The target is the crossover junction endonuclease MUS81 from fabids, possibly a single domain of it.

Target sequence: MTVSDVFSIQLMQVPQVTEEVALAVLDLYPTLLSLARAYSLLESDVAAQEEMLRTQSNNVVNAGASKNIFHLVWGN

Starting antibody Fv, numbered sequentially along its heavy (H:) and light (L:) chains, with target residues left unprefixed below: VH: EVQLQQSGPDLVKPGASVKISCKTSGYTFTYNPLHWVKQSHGKSLEWIGGIVSYSGSTSYNQKFKDKATMTVDKSSSTGYMELRSLTSEDSAVYYCTRDKYDGYNGEMKSYWGQGTLVTVSS VL: DIQMTQTTSSLSASLGDRVTITCSASQGISKNLNWYQQKPDGTVKLLIYYASNLRSGVPSRFSGSGSGTDYSLTISNLEPEDIATYYCQQFYDYPYTFGGGTKLEIK

Backbone model:
Amino acid sequence: MTVSDVFSIQLMQVPQVTEEVALAVLDLYPTLLSLARAYSLLESDVAAQEEMLRTQSNNVVNAGASKNIFHLVWGN
Amino acid sequence: EVQLQQSGPDLVKPGASVKISCKTSGYTFTYNPLHWVKQSHGKSLEWIGGIVSYSGSTSYNQKFKDKATMTVDKSSSTGYMELRSLTSEDSAVYYCTRDKYDGYNGEMKSYWGQGTLVTVSS
Amino acid sequence: DIQMTQTTSSLSASLGDRVTITCSASQGISKNLNWYQQKPDGTVKLLIYYASNLRSGVPSRFSGSGSGTDYSLTISNLEPEDIATYYCQQFYDYPYTFGGGTKLEIK
């Protein structure tokens, strides 16, 4: 099982994250570390962090999934 | 290198349909949408819609929902856009485009087809 | 729909000049904005993504700035190859929309 397989499985535990959405996230950010770093560069801008995956994926990651992934990864 | 190669120009009669192809080479699979864009002569660019290659999921600009149908053939890495009930207002150059954001490196890779001229003659 | 406005449709400048092209959105788009260059032959290329990030391989004389509703593209030290039409495009919400374009000519 690869690092990418583990990350994909973790993403699919998030509400509103289908396999399709998880693969779109992996296409943008191949590892959890790369995703977490991207959120940290937005510092305390929660609105931007919540929307990051949605806009970067051209809406393949829907708004709910984008928000839920942020809160899982970045710490609520 | 990734390239988007579009089908050649079409001269068509009013009321007919046309199907434009967009073949992706150098890239075997993508989860980002393939987008279609219209440019009428002397006018700006209009987003028609996007289709996710691996699922076939579509999002259309409402303006084009009754005009355009986007499809994909994953086995040939080719997207299609069919324009139906053609009028002179459909005469334009049509582009396909893909963007791939590499979040690890913070880079955007952007690919545009060469454009397909559609001319609707009266 | 989010309307994108480029108030200057045509701009004439001399080689070596600095030019600024503006783009405004009808609502905040949180820097979800790209700048494209369309050469006279129809070739379209991304210059700037996410308002201010220079695409790899694009000359450093190009830069982008802005936030909220107001964005700009700056070209310093204008060169003959910069003859083109420049479009902004928002990718905050569907339908994606483009500005009307600014045609740059060198006098």

All structures and binding outcomes here are computed predictions rather than measurements.

Predicted binding to the target is improved with asparagine in place of H:Thr30 and arginine in place of L:Lys31. H:Thr30 only grazes Asp27, and neither new side chain holds a steady contact. H:Tyr54 gains a hydrogen bond to Glu19, so the benefit may be indirect. Both mutations enter the parent sequence, the best design so far.

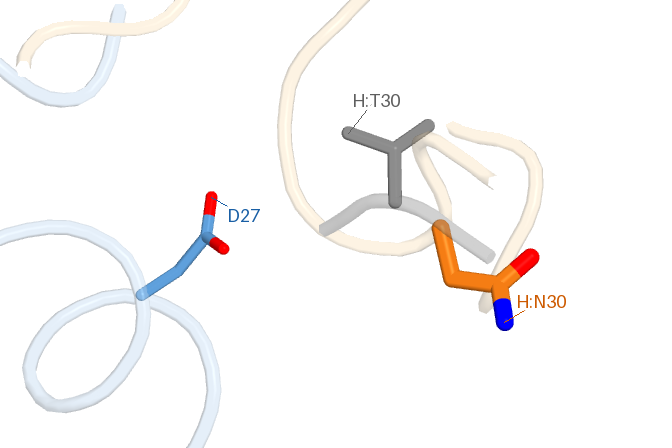
Asparagine in place of H:Thr30 near Asp27, with the old side chain gray, the new one orange and target residues blue. Only one of the repeated predictions is pictured each time, with dashes for its possible hydrogen bonds; the discussion ignores those that don't recur across predictions.

Glutamate in place of L:Asp93 is expected to leave the complex about as stable as before. Both acidic side chains in this CDR-L3 position merely brush Arg54, so the extra methylene appears to add nothing. The parent sequence keeps aspartate.

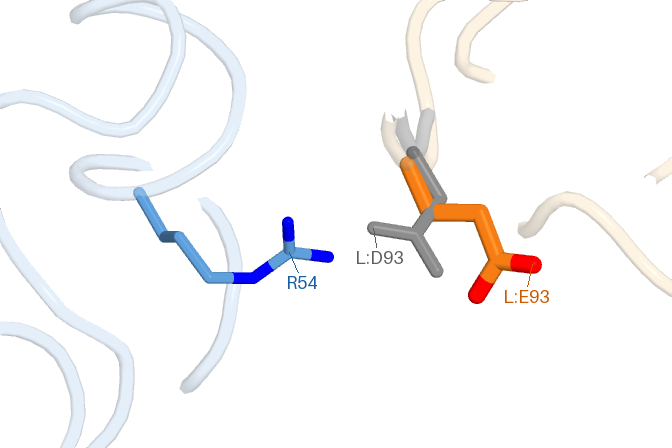
Glutamate in place of L:Asp93, beside Arg54.

For the mutant with methionine in place of H:Tyr27, phenylalanine in place of H:Tyr101 and asparagine in place of H:Asp102, the computed result is a loss of binding. In CDR-H3, H:Tyr101 lies against Leu28, Tyr29 and Gln56, whereas phenylalanine retains only Gln56. The other two positions make little or no contact. H:Tyr54 also loses its hold on Glu19, Glu20 and Leu23, and the mutations are dropped.

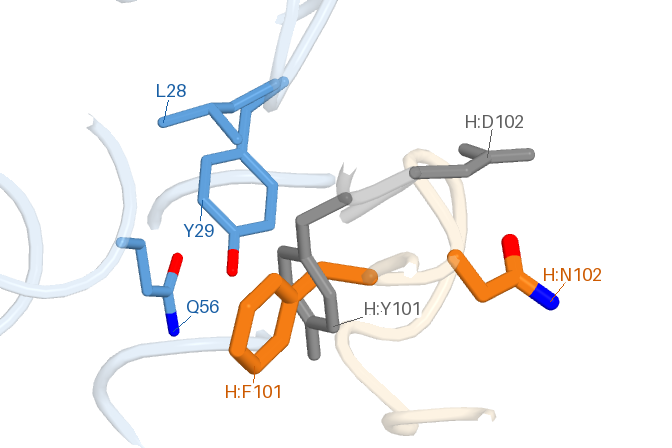
Phenylalanine in place of H:Tyr101 and asparagine in place of H:Asp102, with Leu28, Tyr29 and Gln56.

A mutant with phenylalanine in place of H:Tyr101 and tyrosine in place of L:Asn32 is set against the parent sequence, and its predicted binding is inferior. Phenylalanine again misses Tyr29. The tyrosine in CDR-L1 touches Thr55 without the hydrogen bond that asparagine makes, and L:Phe91 loses Thr55. Either mutation could be responsible, and neither is kept.

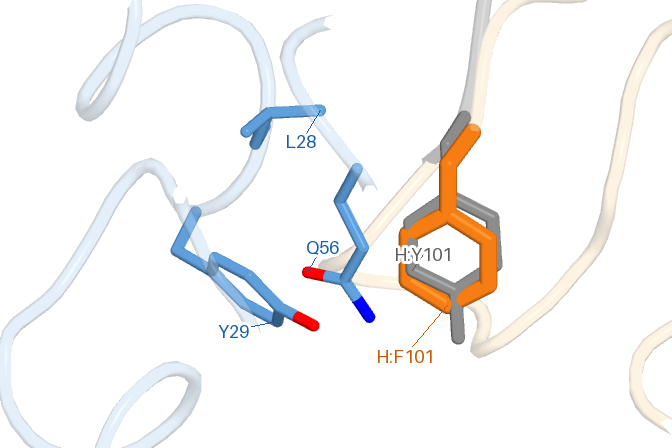
Phenylalanine in place of H:Tyr101, with Leu28, Tyr29 and Gln56.

With alanine in place of H:Pro33 and histidine in place of L:Asn32, modelled affinity falls sharply. Histidine preserves the hydrogen bond to Thr55 and adds contact with Ala48. Alanine, however, reaches only Asn58, where proline also covers Val60. H:His35 loses Asn58 and H:Tyr54 loses Glu19 and Glu20, suggesting a shifted heavy chain that a few new contacts elsewhere do not offset. The parent sequence stands.

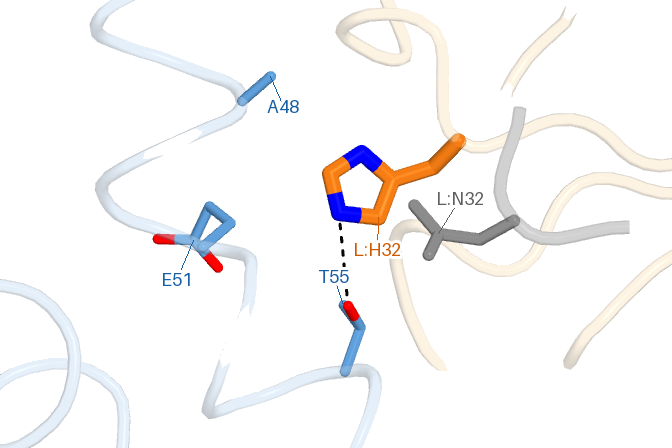
Histidine in place of L:Asn32, with Ala48, Glu51 and Thr55.

Predicted binding is improved with phenylalanine in place of H:Tyr31, leucine in place of H:Asn32 and arginine in place of H:Tyr104. Phenylalanine keeps the contacts with Leu23 and Asp27, and arginine keeps Pro30. Where asparagine only skims Asp27 and Val60, leucine settles against Leu28 and Ser57, and H:His35 gains a hydrogen bond to Asn58. The new hydrophobic contact with Leu28 is a plausible cause, although it is not tested alone. All three mutations join the parent sequence.

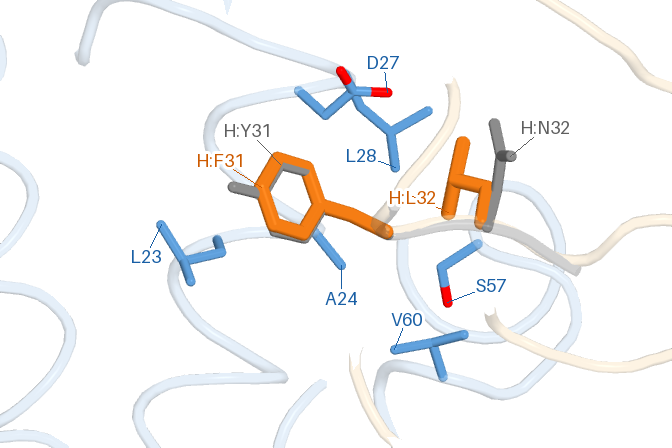
Phenylalanine in place of H:Tyr31 and leucine in place of H:Asn32, with Leu23, Asp27, Leu28 and Ser57.

Asparagine in place of H:Gly103, together with valine in place of L:Phe91, is expected to weaken the complex greatly. Glycine forms a backbone-to-backbone hydrogen bond with Leu28. Asparagine still bonds to that backbone and touches Tyr29, but H:Leu32 and H:Tyr101 lose Leu28 and H:Arg104 loses Pro30, as though the added side chain displaces the loop. Valine hardly reaches Thr55, on which the phenyl ring rests. Both are discarded.

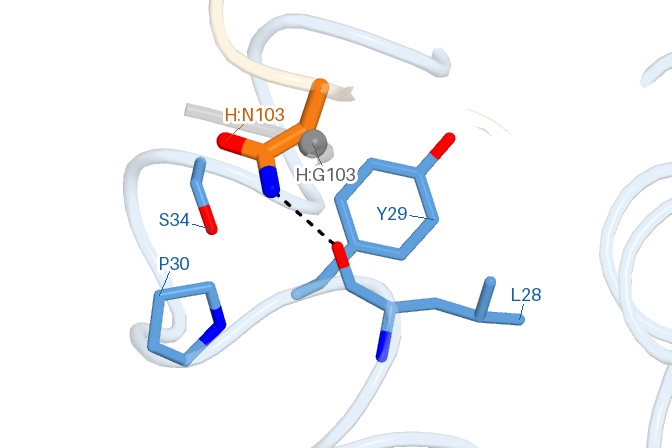
Asparagine in place of H:Gly103, with Leu28, Tyr29 and Pro30.

For tyrosine in place of H:Phe31 with aspartate in place of L:Asn32, the computed result is a large loss of binding. The restored tyrosine contacts Leu23 and Asp27 just as phenylalanine does. Aspartate stays against Thr55 but forfeits the hydrogen bond, perhaps because a carboxylate cannot donate one as an amide can. This makes aspartate the likelier cause, and the parent sequence is retained.

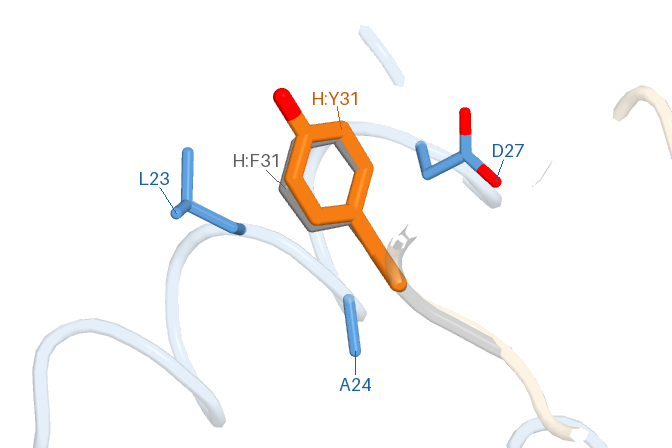
Tyrosine in place of H:Phe31, with Leu23, Ala24 and Asp27.

A mutant carrying arginine in place of H:Tyr27, glutamine in place of H:Phe31 and glutamate in place of H:Leu32 is predicted to be far inferior in binding to the parent sequence. Arginine finds no steady partner, while glutamine lies along Leu23, Ala24 and Asp27. Glutamate gives up the contacts with Leu28 and Ser57 and brings a negative charge close to Asp27, which probably repels it. H:Tyr54 loses its bond to Glu19, and the mutant is set aside.

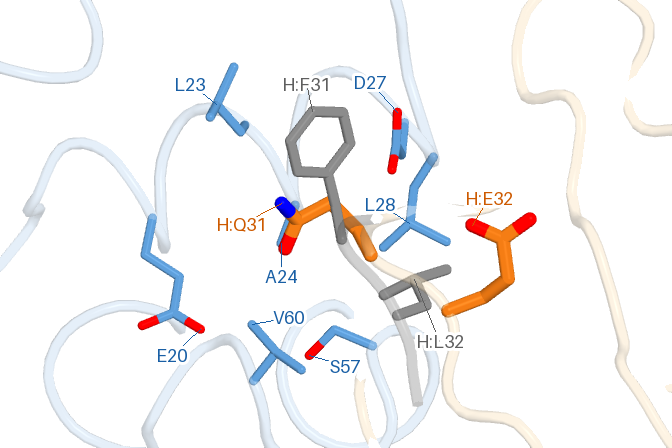
Glutamine in place of H:Phe31 and glutamate in place of H:Leu32, with Leu23, Asp27, Leu28 and Ser57.

With proline in place of L:Arg31, modelled affinity falls. Arginine lightly touches Leu42 and Asp45, whereas proline has no steady contact. L:Tyr50 gains a hydrogen bond to Gln56, but H:Leu32 loses Leu28. Proline may constrain CDR-L1 unfavorably, or the positive charge near Asp45 may be missed. Arginine stays.

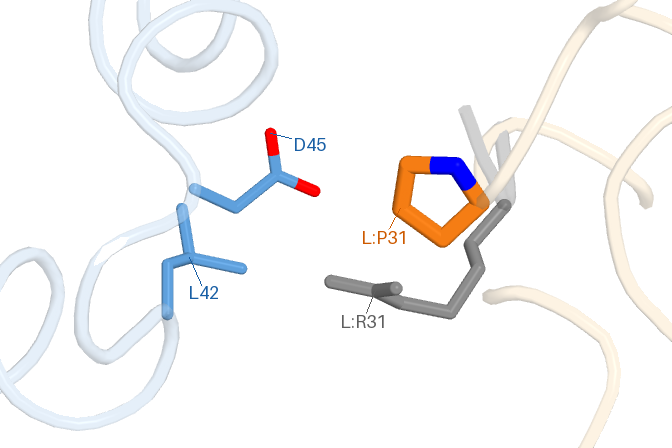
Proline in place of L:Arg31, with Leu42 and Asp45.

Predicted binding is impaired with threonine in place of H:Tyr101 and tryptophan in place of L:Phe91. Tryptophan maintains the contact with Thr55, but the small threonine trades Leu28 and Tyr29 for Gln56, and H:Arg104 loses Pro30. Like phenylalanine, threonine fails to engage Tyr29, suggesting that the whole tyrosine side chain is useful here. Neither mutation is adopted.

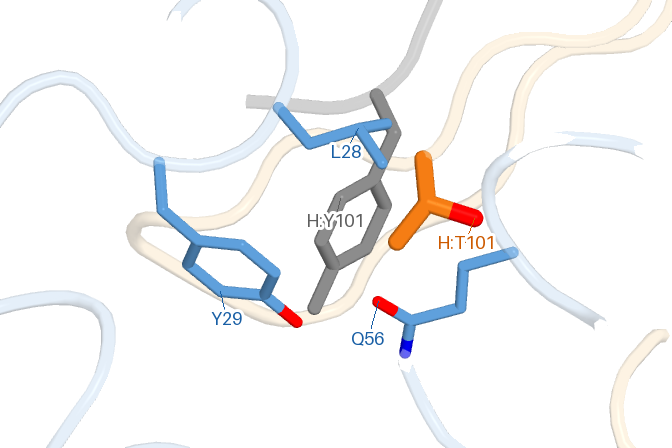
Threonine in place of H:Tyr101, with Leu28, Tyr29 and Gln56.

Isoleucine in place of H:Tyr27, asparagine in place of H:Phe31 and aspartate in place of H:Gly103 are together expected to weaken the complex severely. Isoleucine makes no steady contact, while asparagine adds hydrogen bonds to Asp27. Aspartate touches Pro30 but loses the backbone bond to Leu28, H:Arg104 leaves Pro30, and H:Tyr54 leaves Glu19 and Glu20. A side chain at H:103 again appears to disturb the fit, and the parent sequence is unchanged.

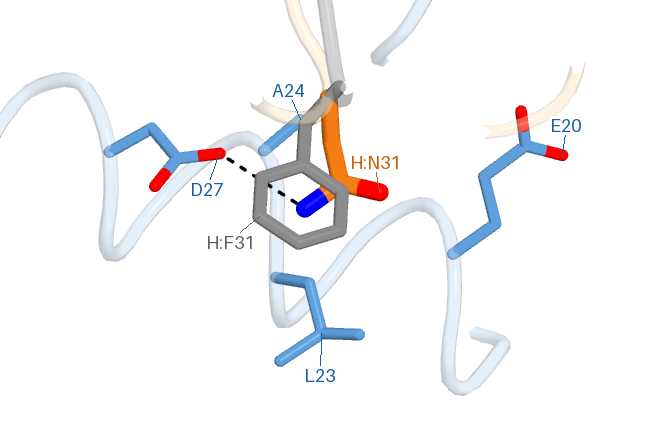
Asparagine in place of H:Phe31, with Leu23, Ala24 and Asp27.

For leucine in place of H:Pro33, the computed result is a large loss of binding. Leucine keeps Asn58 but not Val60. H:Leu32 loses Leu28 and Ser57, and H:Tyr101 loses Leu28, despite a new salt bridge between H:Arg98 and Asp27. This single mutation shows that proline matters in the model, probably because its compact, rigid ring both fits the site and positions its neighbors. Proline is kept.

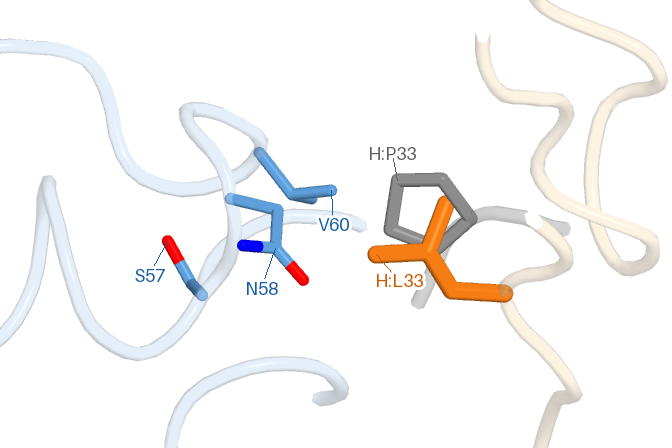
Leucine in place of H:Pro33, with Ser57, Asn58 and Val60.

The mutant with leucine in place of L:Tyr94 is compared with the parent sequence, and its predicted binding is superior. In CDR-L3, tyrosine hydrogen-bonds to the Asn58 backbone and lies against Asn59, whereas leucine scarcely meets Asn59. L:Tyr96 also loses a hydrogen bond to Asn58, so the contacts do not explain the gain. Leucine enters the parent sequence.

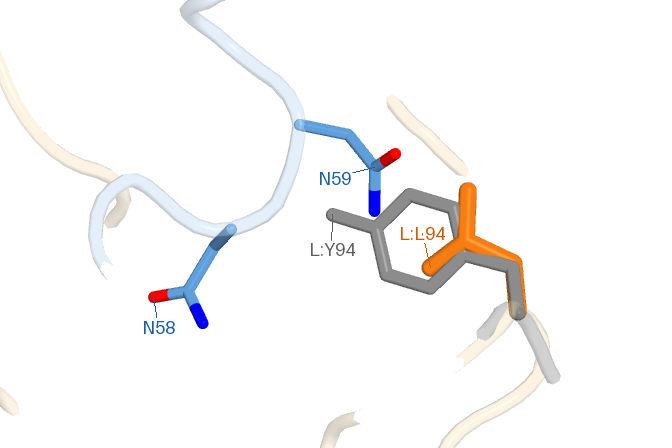
Leucine in place of L:Tyr94, with Asn58 and Asn59.

With lysine in place of H:His35, histidine in place of H:Tyr54 and asparagine in place of L:Tyr96, modelled affinity falls. Lysine touches Asn58 without hydrogen-bonding to it. The shorter histidine in CDR-H2 loses Glu19, Glu20 and Leu23 altogether, and asparagine bonds to Asn58 but gives up Asn59. With three contact sites altered, the cost cannot be apportioned, and none of the mutations is retained.

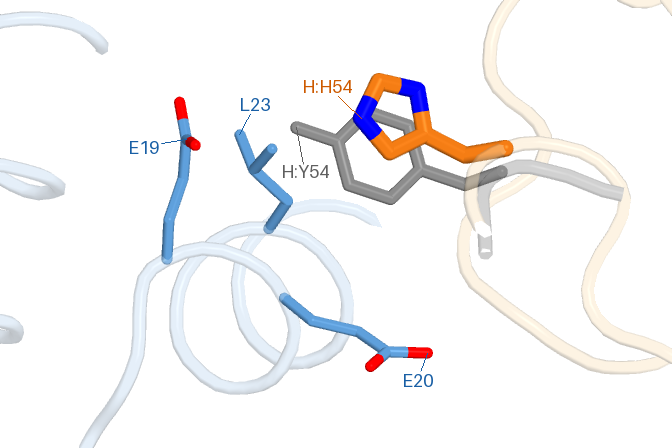
Histidine in place of H:Tyr54, with Glu19, Glu20 and Leu23.

Predicted binding is impaired with leucine in place of H:Tyr54, histidine in place of H:Arg104 and phenylalanine in place of L:Tyr96. Leucine also fails to hold the helix bearing Glu19. Histidine keeps Pro30 but not Ser34, and phenylalanine, lacking a hydroxyl, rests on Asn58 without bonding to Asn59. Both tyrosines seem to serve through their reach and their hydroxyls. The parent sequence stands.

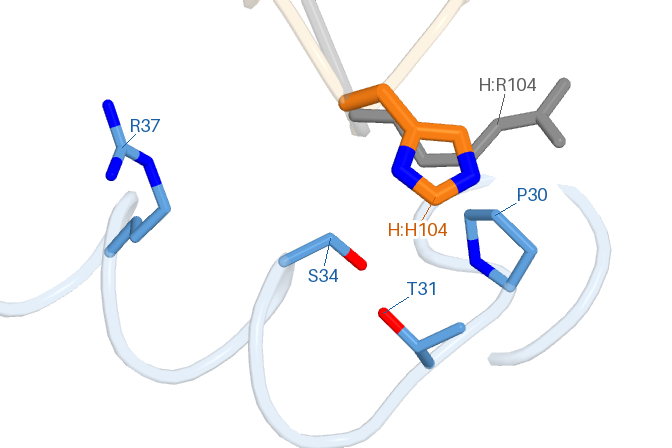
Histidine in place of H:Arg104, with Pro30 and Ser34.

Threonine in place of H:Pro33, histidine in place of L:Asn32 and threonine in place of L:Phe91 are expected to weaken the complex substantially. H:Thr33 loses Asn58 and only grazes Val60, while H:Leu32 loses both its partners, as it does with leucine at H:33. At Thr55, histidine makes no hydrogen bond this time and L:Thr91 is only marginally in contact. Both chains appear to loosen, and the mutations are dropped.

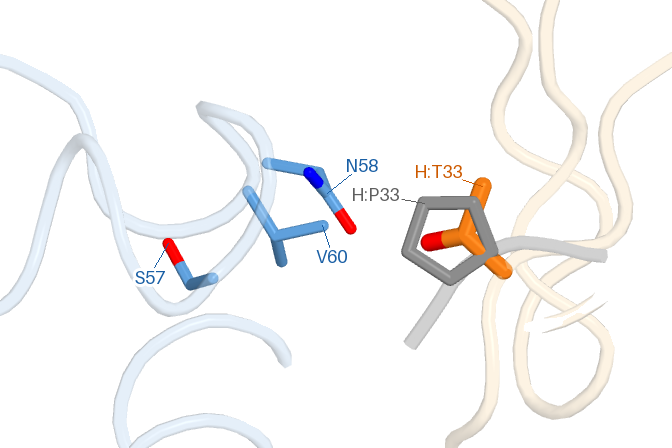
Threonine in place of H:Pro33, with Ser57, Asn58 and Val60.

For phenylalanine in place of H:Leu32, isoleucine in place of H:Lys100 and serine in place of L:Tyr96, the computed result is a large loss of binding. The Fv cannot be placed reliably on the target, so the new contacts are unknown. The mutations replace the leucine against Leu28 and Ser57, a positive charge near Asp27, and the ring that engages Asn58 and Asn59. Any of these could contribute, and none is carried forward.

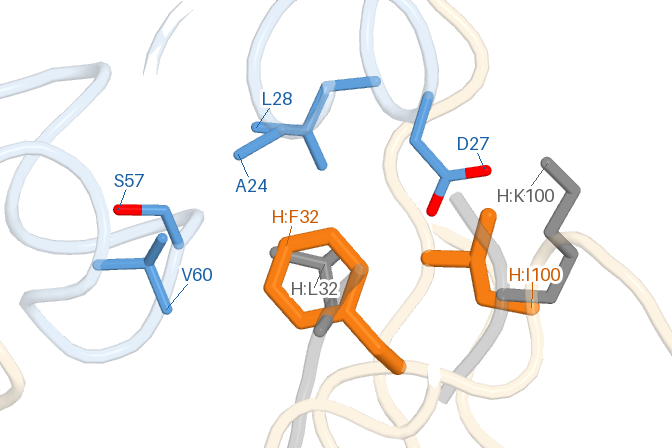
Phenylalanine in place of H:Leu32 and isoleucine in place of H:Lys100, with Asp27, Leu28 and Ser57.

The best design overall carries H:Asn30, H:Phe31, H:Leu32, H:Arg104, L:Arg31 and L:Leu94. It has a confidently modelled interface and is predicted to bind far better than the starting Fv.

Final sequence: VH: EVQLQQSGPDLVKPGASVKISCKTSGYTFNFLPLHWVKQSHGKSLEWIGGIVSYSGSTSYNQKFKDKATMTVDKSSSTGYMELRSLTSEDSAVYYCTRDKYDGRNGEMKSYWGQGTLVTVSS VL: DIQMTQTTSSLSASLGDRVTITCSASQGISRNLNWYQQKPDGTVKLLIYYASNLRSGVPSRFSGSGSGTDYSLTISNLEPEDIATYYCQQFYDLPYTFGGGTKLEIK

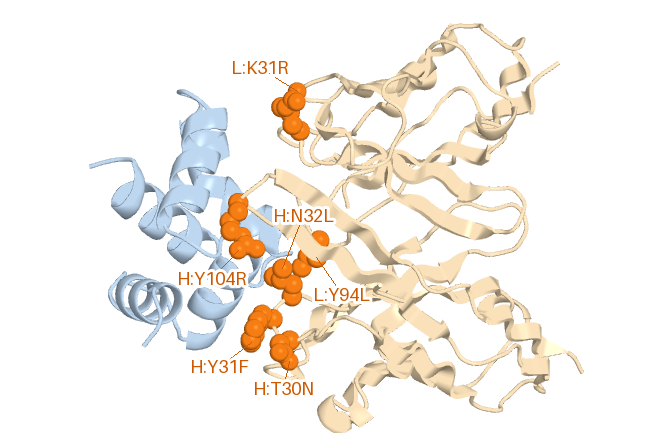
The final complex, with the target pale blue, the binder pale orange and side chains that differ from the start as orange spheres.

The predictions favor a binder that covers Leu23 and Leu28 with nonpolar surface and meets the nearby polar residues with well-placed hydrogen bonds, although most positions are tested only in combination. In CDR-H1, this means an aromatic ring at H:31 over Leu23 and Asp27, leucine at H:32 against Leu28 and Ser57, and proline at H:33 against Asn58 and Val60. In CDR-H3, H:Tyr101 spans Leu28 and Tyr29, H:Gly103 pairs with the Leu28 backbone, and H:Arg104 reaches Pro30 and Ser34. H:Tyr54 anchors Glu19, Glu20 and Leu23, while H:His35 and L:Tyr96 hydrogen-bond to Asn58 and Asn59, respectively. Thr55 is best served by the amide of L:Asn32 and the ring of L:Phe91, with L:Tyr50 on Leu42 and the L:Tyr92 backbone bonded to Arg54. Leucine is preferred to tyrosine at L:94, despite making less contact.

The predictions disfavor replacing H:Pro33, putting proline at L:31, adding a side chain at H:103, placing an acid at H:32 or L:32, shrinking L:Phe91, and removing the tyrosines at H:54, H:101 or L:96.